User: The target is a DUF4160 domain-containing protein, with this sequence: MPTILLILGWRLFFYANEGNEPIHIHARKAEMECKYWLDTDTFDVKEAFTSNMNQQSKKEIKKIIYEHFDYIVSEWSKFFKK

The starting minibinder is: MNIDDLSPEELVDFSADLLVADDPAEELLEQAAAVARRIAKSAPPETAPFFERMYRRILRKLREARRRRRQ

Computed backbone of the complex, before any changes:
């Protein structure tokens, strides 16, 4: 699937078949992988799942998601034509 | 650097650190909220809503921090 962002070794992307789910972002860096929900009404980033991640790596990816929040929301709308 | 002089980009970086932290200092949250509100009021219409949402989110984090101190 196309990469939305490449930052600090993180690859952030969408799966094409998930357009009917609430807005979210997948991210991978080495063996680490995760999925986070973006709540546009409350400006929240909530964990869906994480794998092979510690607290520092979770903070790192959440910071990236907060910093790029509106960009990710915009790319979601474009990718799923919403 | 004085937090009151942060650029919009620097505020976003600073605020994101506070939002992901487990127990950020309440003074820093208060300062970040004040700067976010000021930036939102002077921002162009296309970007002001982002800073308004960030401002409200920082206030929510501050309320949660104050609640934790009472436990």
């Amino acid at each position: 699937m196309p990469t939305i962002l490449l930052i600090l070794g993180w690859r952030l992307f969408f799966y094409a078949n998930e357009g009917n789910e609430p807005i979210h972002i997948h991210a991978r860096k080495a063996e680490m992988e995760c999925k986070y929900w973006l709540d546009t009404d409350t400006f929240d980033v909530k964990e869906a799942f994480t794998s092979n991640m510690n607290q520092q790596s979770k903070k790192e990816i959440k910071k990236i998601i907060y910093e790029h929040f509106d960009y990710i929301v915009s790319e979601w709308s474009k990718f799923f034509k919403k | 650097m004085n937090i009151d002089d942060l650029s919009p980009e620097e505020l976003v970086d600073f605020s994101a650190d506070l939002l992901v932290a487990d127990d950020p200092a309440e003074e820093l949250l208060e300062q970040a909220a004040a700067v976010a509100r000021r930036i939102a009021k002077s921002a162009p219409p296309e970007t002001a809503p982002f800073f308004e949402r960030m401002y409200r989110r920082i206030l929510r984090k501050l309320r949660e921090a104050r609640r934790r101190r009472r436990q």

Model: Every structure and every effect on binding discussed here comes from computational prediction, not from measurement.

User: Would the L19M mutant be preferred over the starting design for engaging the target?

Model: No, the starting design is predicted to bind better and remains the running best. Leu19, in the binder's first helix, rests against target Tyr66. Methionine keeps that contact, and binder Asp22 gains a hydrogen bond to target Gln55, so the contacts alone don't explain the drop.

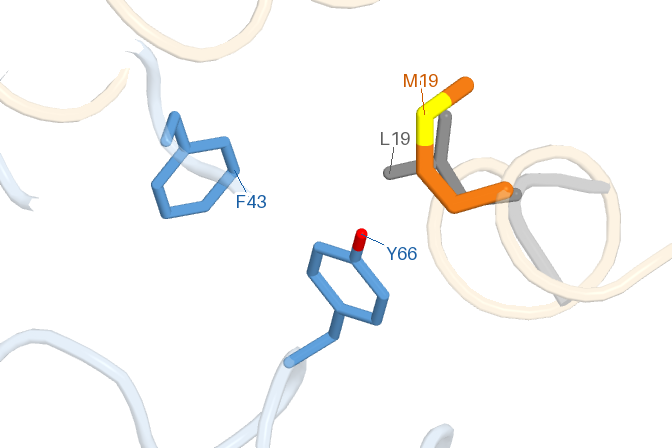
L19M beside target Phe43 and Tyr66, with the old side chain in gray, the new one in orange and target residues in blue. The close-ups each come from a single predicted structure, whose polar contacts are dashed; the text goes by what most predictions agree on, which may be fewer bonds.

User: Is the L19A mutant predicted to bind more tightly than the running best?

Model: No, predicted binding is far weaker, and the binder can no longer be placed reliably on the target. Alanine is probably too short to cover the ring of target Tyr66 as leucine does.

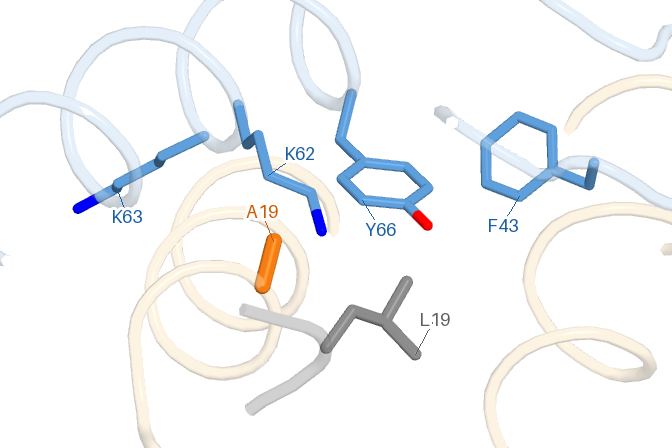
L19A laid onto the earlier design's pose, with target Phe43, Lys62, Lys63 and Tyr66.

User: What does D17S do to the strength of the complex?

Model: It strengthens the modelled complex, and this mutant becomes the running best. Asp17, in the binder's first helix, lies against target Lys63 and forms a salt bridge with it. Serine makes a hydrogen bond to that lysine instead, and binder Ala16 gains contact with target Glu67. Binder Asp13 already pairs with the same lysine, so a second negative charge may be of little use here.

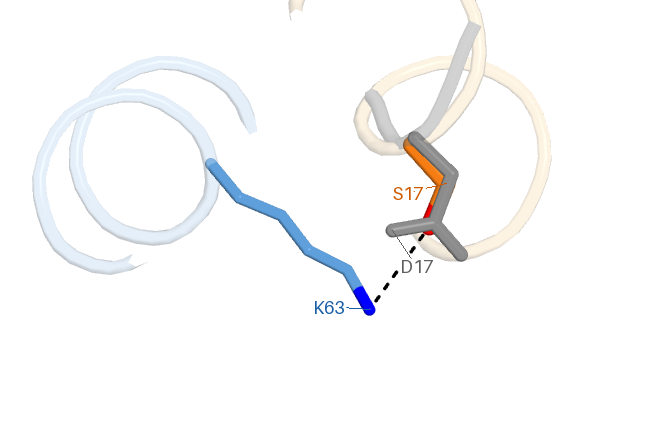
D17S next to target Lys63.

User: Does F50E make this a weaker binder?

Model: Yes, a far weaker one in the prediction. Phe50, in the binder's third helix, sits against target Phe43 and Asp70. Glutamate loses the aromatic contact and brings a negative charge close to that aspartate, which likely repels it. Binder Ala16 and Val20 also lose touch with target Glu67 and Lys59, respectively.

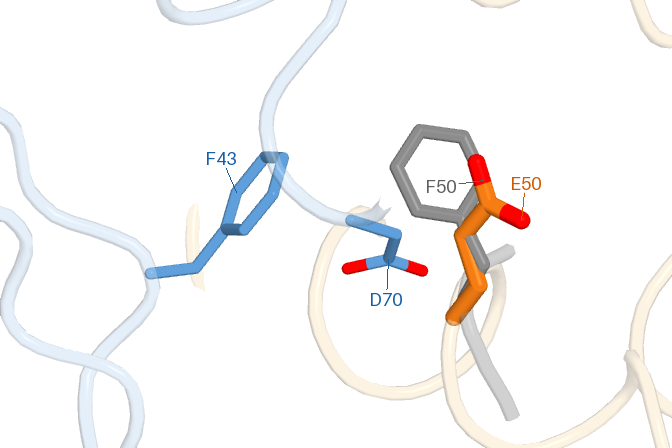
F50E with target Phe43 and Asp70.

User: Would D22N make the binder better?

Model: Probably not; predicted binding looks about the same, so Asp22 stays. This binder loop residue forms a salt bridge with target Lys59, which asparagine only grazes. The bridge seems to contribute little, as is common for charge pairs in flexible loops.

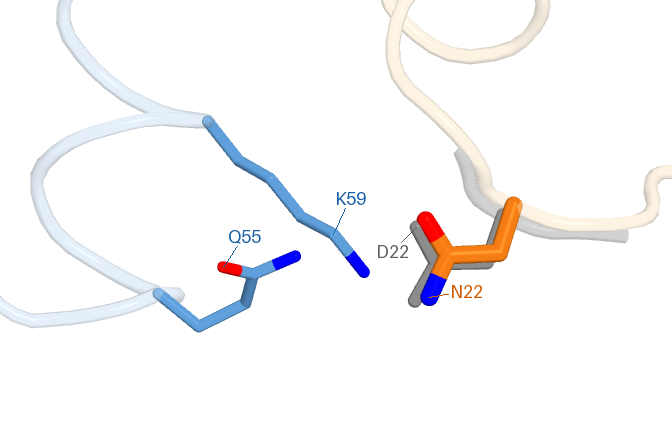
D22N near target Gln55 and Lys59.

User: Would the R57N mutant be preferred over the running best?

Model: No, the running best is expected to bind far better. Arg57, in the binder's third helix, lies against target Phe43, donates a hydrogen bond to its backbone and forms a salt bridge with target Asp44. With asparagine, no dependable binding arrangement emerges. A short, neutral side chain presumably lacks the reach and charge for those roles.

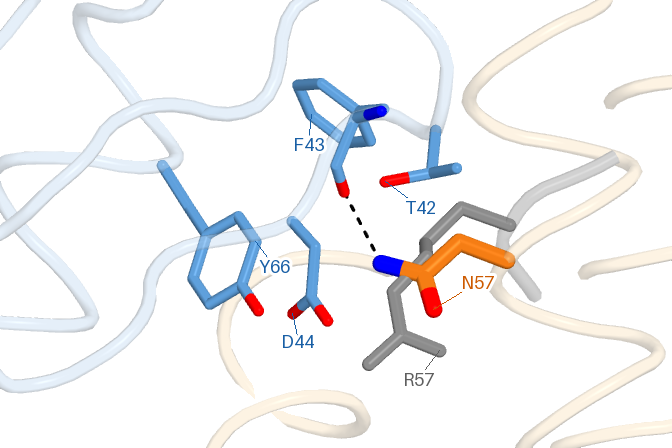
R57N with target Thr42, Phe43, Asp44 and Tyr66.

User: Does the D13S mutant bind more tightly in the prediction?

Model: Yes, it is predicted to bind more tightly, and D13S joins D17S in the running best. Asp13, in the binder's first helix, pairs with target Lys63 but also sits near the negative charge of target Glu67. Serine gives up the salt bridge and forms a hydrogen bond to that glutamate. Turning a repulsion into a favorable contact apparently outweighs the loss.

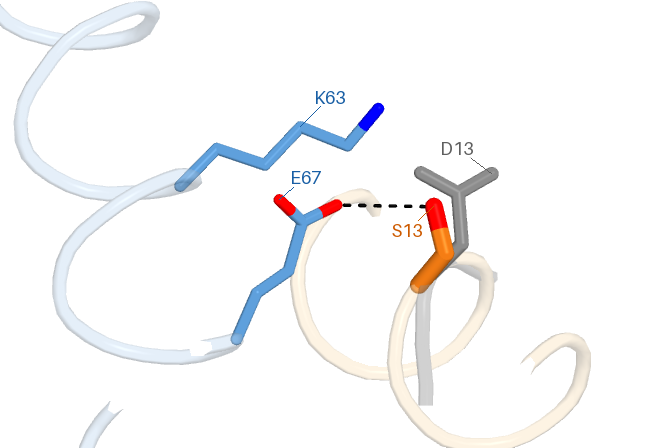
D13S beside target Lys63 and Glu67.

User: What does S7N do to the strength of the complex?

Model: Nothing notable is predicted, and the change is not kept. Position 7 lies in a binder loop, where neither serine nor asparagine makes lasting contact with the target.

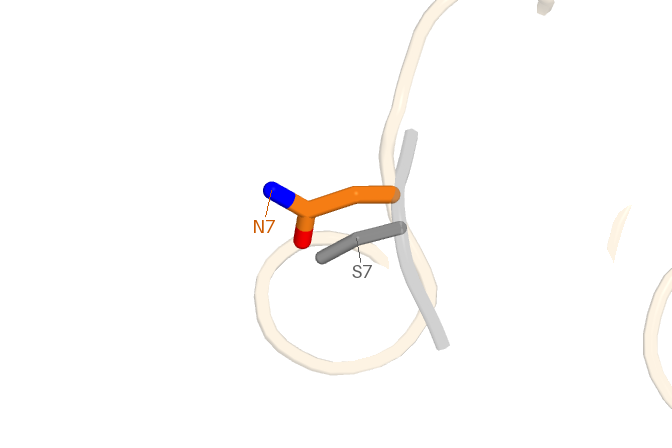
S7N, with no target residue close enough to be drawn.

User: Can you tell me whether A65V makes this a weaker binder?

Model: Not weaker, just about equivalent as modelled, so Ala65 stays. Neither side chain at this position in the binder's third helix consistently reaches the target. Elsewhere, binder Arg57 gains a hydrogen bond to target Tyr66 and binder Arg60 settles against target Thr42, without evident benefit.

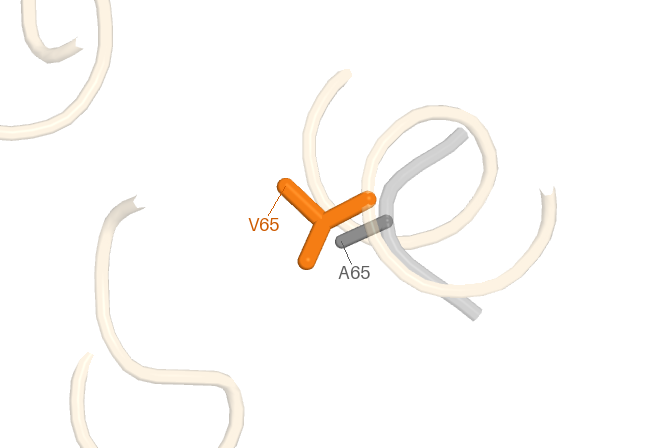
A65V, with no target residue near enough to appear.

User: Would M54Q make the binder better?

Model: Probably not; it looks far worse in the prediction. Met54, in the binder's third helix, touches target Phe43. Glutamine does too, but binder Arg57 loses its hydrogen bond to that residue's backbone. A polar amide may suit the aromatic surface poorly and unsettle the neighboring arginine.

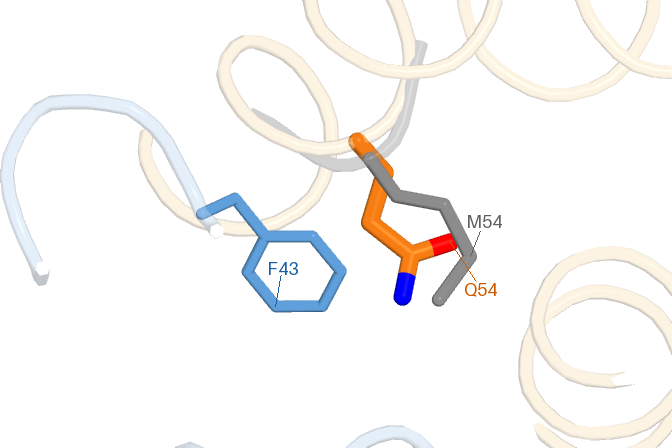
M54Q next to target Phe43.

User: Would the S13Y mutant be preferred for engaging the target?

Model: No, the running best is computed to bind far better. Tyrosine leans on target Glu67 but lacks the serine's hydrogen bond to it. Binder Ala16 loses contact with target Lys63, and binder Arg60 loses a hydrogen bond to the backbone of target Thr42. New contacts, from binder Leu19 to target Phe43 and from binder Arg53 to the backbone of target Thr40, do not compensate. The bulky ring may shift how the binder sits.

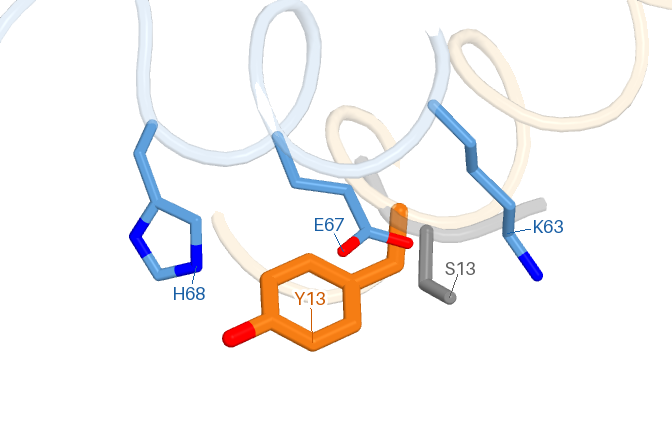
S13Y with target Lys63, Glu67 and His68.

User: Is the L19Y mutant expected to bind more tightly than the running best?

Model: No, predicted binding is weaker. Tyrosine keeps the leucine's contact with target Tyr66 and also reaches target Phe43, while binder Arg60 comes to rest on target Thr42. However, binder Met54 loses its contact with that phenylalanine, suggesting that the larger ring displaces a useful neighbor.

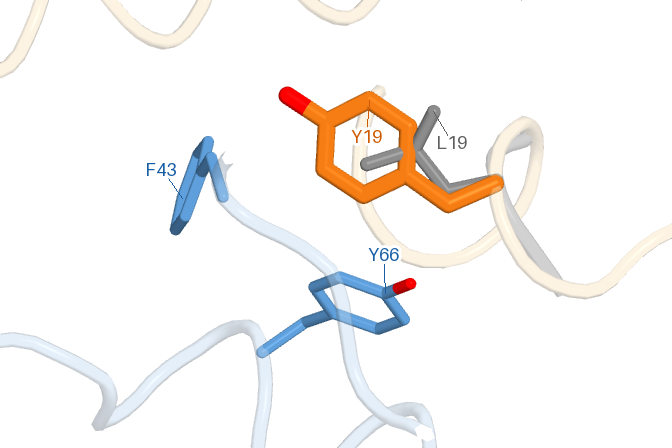
L19Y beside target Phe43 and Tyr66.

User: What does A16K do to the strength of the complex?

Model: It greatly weakens the predicted complex, leaving the binder's placement uncertain. Ala16, in the binder's first helix, fits against target Lys63. A lysine there probably has too little room, and it would also bring two positive charges together.

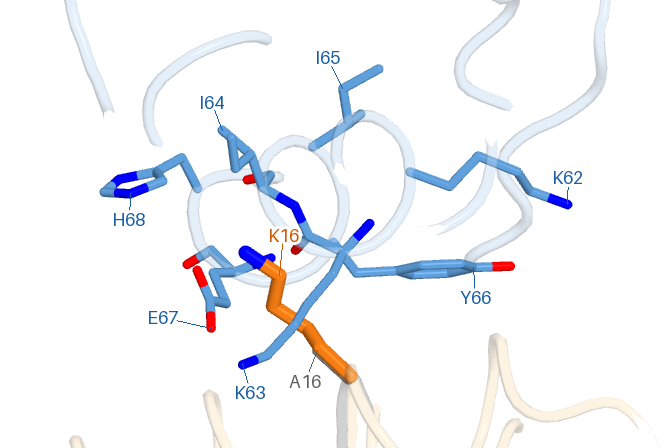
A16K laid onto the earlier design's pose, with target residues Lys62 through His68.

User: Does L19S make this a weaker binder?

Model: Yes, it is predicted to be far weaker. Where leucine covers target Tyr66, serine yields no trustworthy bound structure. Together with the alanine mutant, this suggests that the position needs hydrophobic bulk, while the milder losses with methionine and tyrosine suggest that shape matters too.

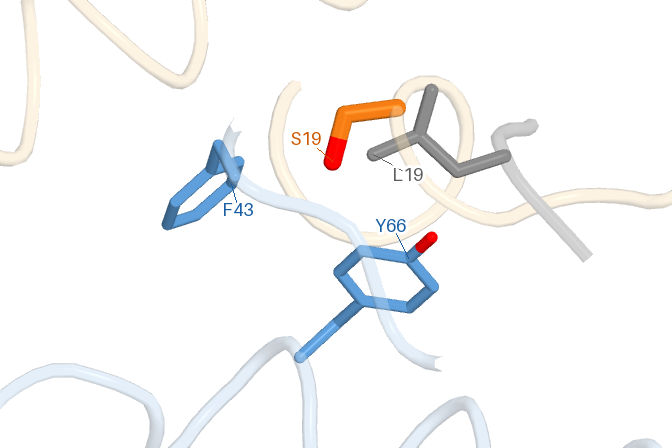
L19S laid onto the earlier design's pose, with target Phe43 and Tyr66.

User: Would S17W make the binder better?

Model: Probably not; computed binding looks essentially unchanged, so Ser17 stays. Tryptophan lies along target Lys63 in place of the serine's hydrogen bond. Since such different neutral residues fare alike, the earlier gain here may owe more to removing aspartate than to adding serine.

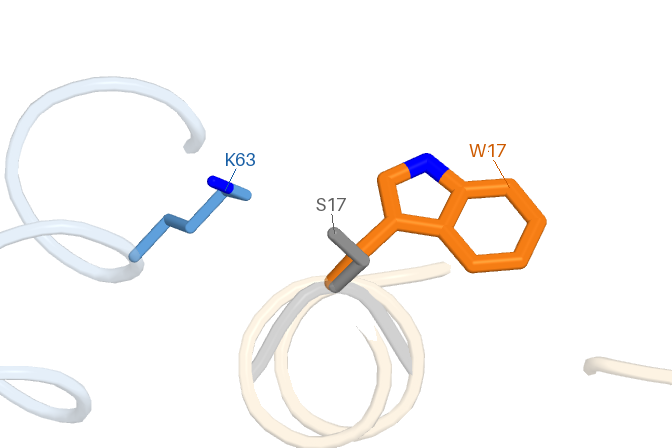
S17W next to target Lys63.

User: Would the R57M mutant be preferred over the running best?

Model: No, the running best is predicted to bind far better. Methionine touches target Phe43 and Asp44, and binder Leu19 also gains contact with that phenylalanine. But the arginine's backbone hydrogen bond and salt bridge are both gone, and nonpolar contact seems a poor substitute.

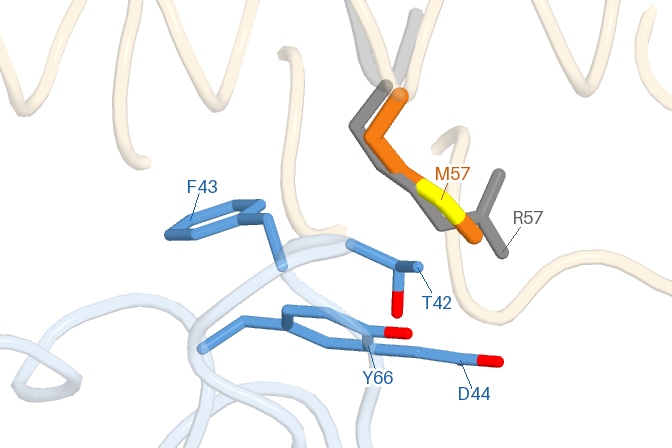
R57M with target Thr42, Phe43, Asp44 and Tyr66.

User: Does the V20S mutant bind more tightly as modelled?

Model: No, modelled binding is weaker. Val20, in the binder's first helix, nestles among target Lys59, Lys62, Lys63 and Tyr66. Serine still touches the lysines and adds a hydrogen bond to the backbone of target Lys63, a residue that binder Ser17 now leans on too. Yet it loses the tyrosine, and binder Asp22 loses its salt bridge to target Lys59. Because that bridge seems dispensable in D22N, lost hydrophobic contact is the likelier cause.

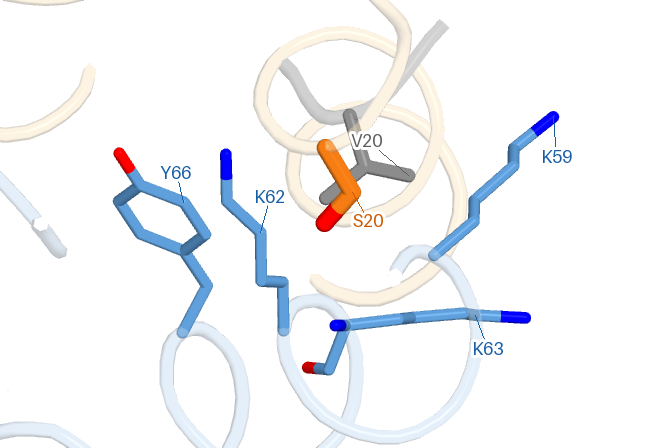
V20S among target Lys59, Lys62, Lys63 and Tyr66.

User: What does R57I do to the strength of the complex?

Model: It weakens it sharply in the prediction. Isoleucine contacts target Phe43, Asp44 and Tyr66, but its side chain can neither donate the arginine's hydrogen bond nor pair with the aspartate. Reaching the tyrosine apparently cannot make up for that.

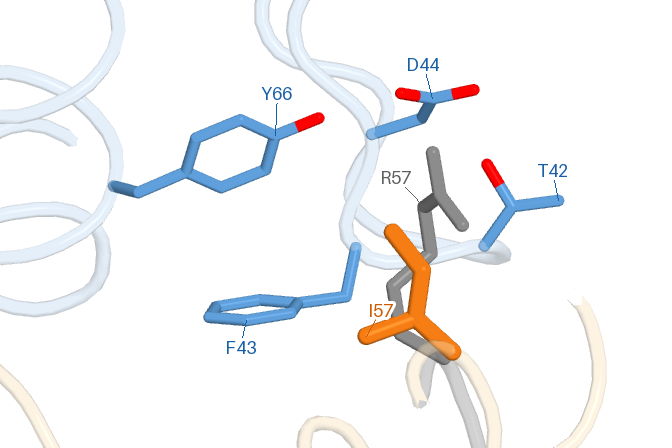
R57I near target Thr42, Phe43, Asp44 and Tyr66.

User: Can you tell me whether R57H makes this a weaker binder?

Model: Yes, it is expected to be far weaker. Histidine keeps the hydrogen bond to the backbone of target Phe43 and touches target Phe43, Asp44 and Tyr66. However, the salt bridges from binder positions 57 and 60 to target Asp44 disappear, as does the contact between binder Val20 and target Lys59. Every replacement tried at position 57 lacks arginine's long, positively charged side chain, which points to the charge pairing as important.

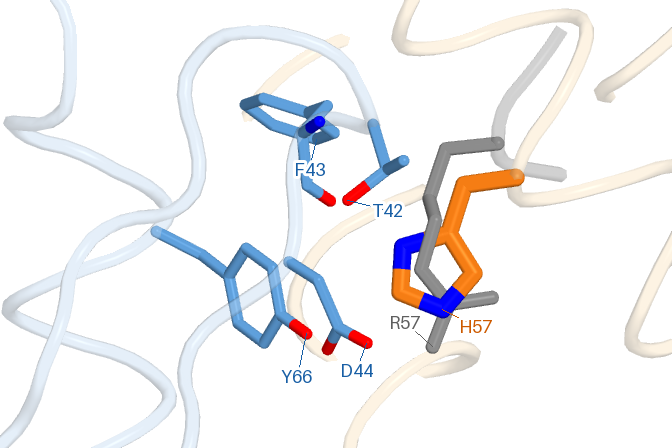
R57H beside target Thr42, Phe43, Asp44 and Tyr66.

User: Which design is best overall?

Model: The D13S/D17S mutant, which is predicted to bind far better than the starting design and has a confidently modelled interface. Its sequence is: MNIDDLSPEELVSFSASLLVADDPAEELLEQAAAVARRIAKSAPPETAPFFERMYRRILRKLREARRRRRQ

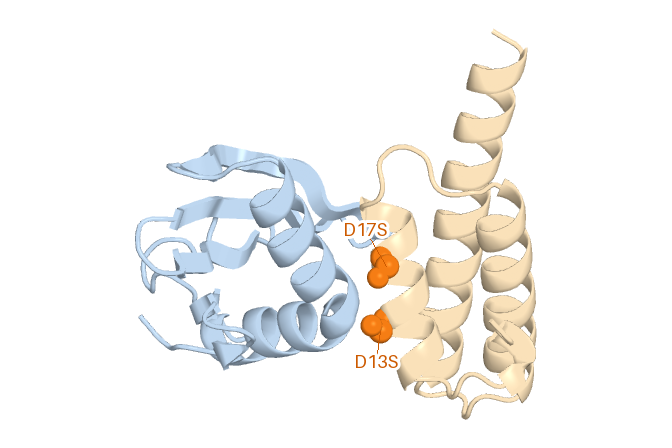
The whole final complex, with the target in pale blue, the binder in pale orange and the D13S/D17S side chains as orange spheres.

User: What does this target want from a binder?

Model: The predictions favor well-fitted hydrophobic side chains over target Phe43 and Tyr66. The binder's Phe50 and Met54 meet the phenylalanine, its Leu19 and Val20 meet the tyrosine, and its small Ala16 fits against target Lys63. Beside that patch, they strongly favor binder Arg57, which reaches both target Asp44 and the backbone of target Phe43. Binder Arg53 and Arg60 pair with target Asp70 and Asp44, respectively, though no mutant tests them directly.

Facing target Lys63 and Glu67, the predictions favor serine over aspartate at binder positions 13 and 17, even at the cost of salt bridges. Position 17 also accepts tryptophan, whereas position 13 seems to need a small residue. They disfavor polar replacements in the hydrophobic patch, a smaller or bulkier residue at position 19, lysine at position 16 and the loss of arginine at position 57.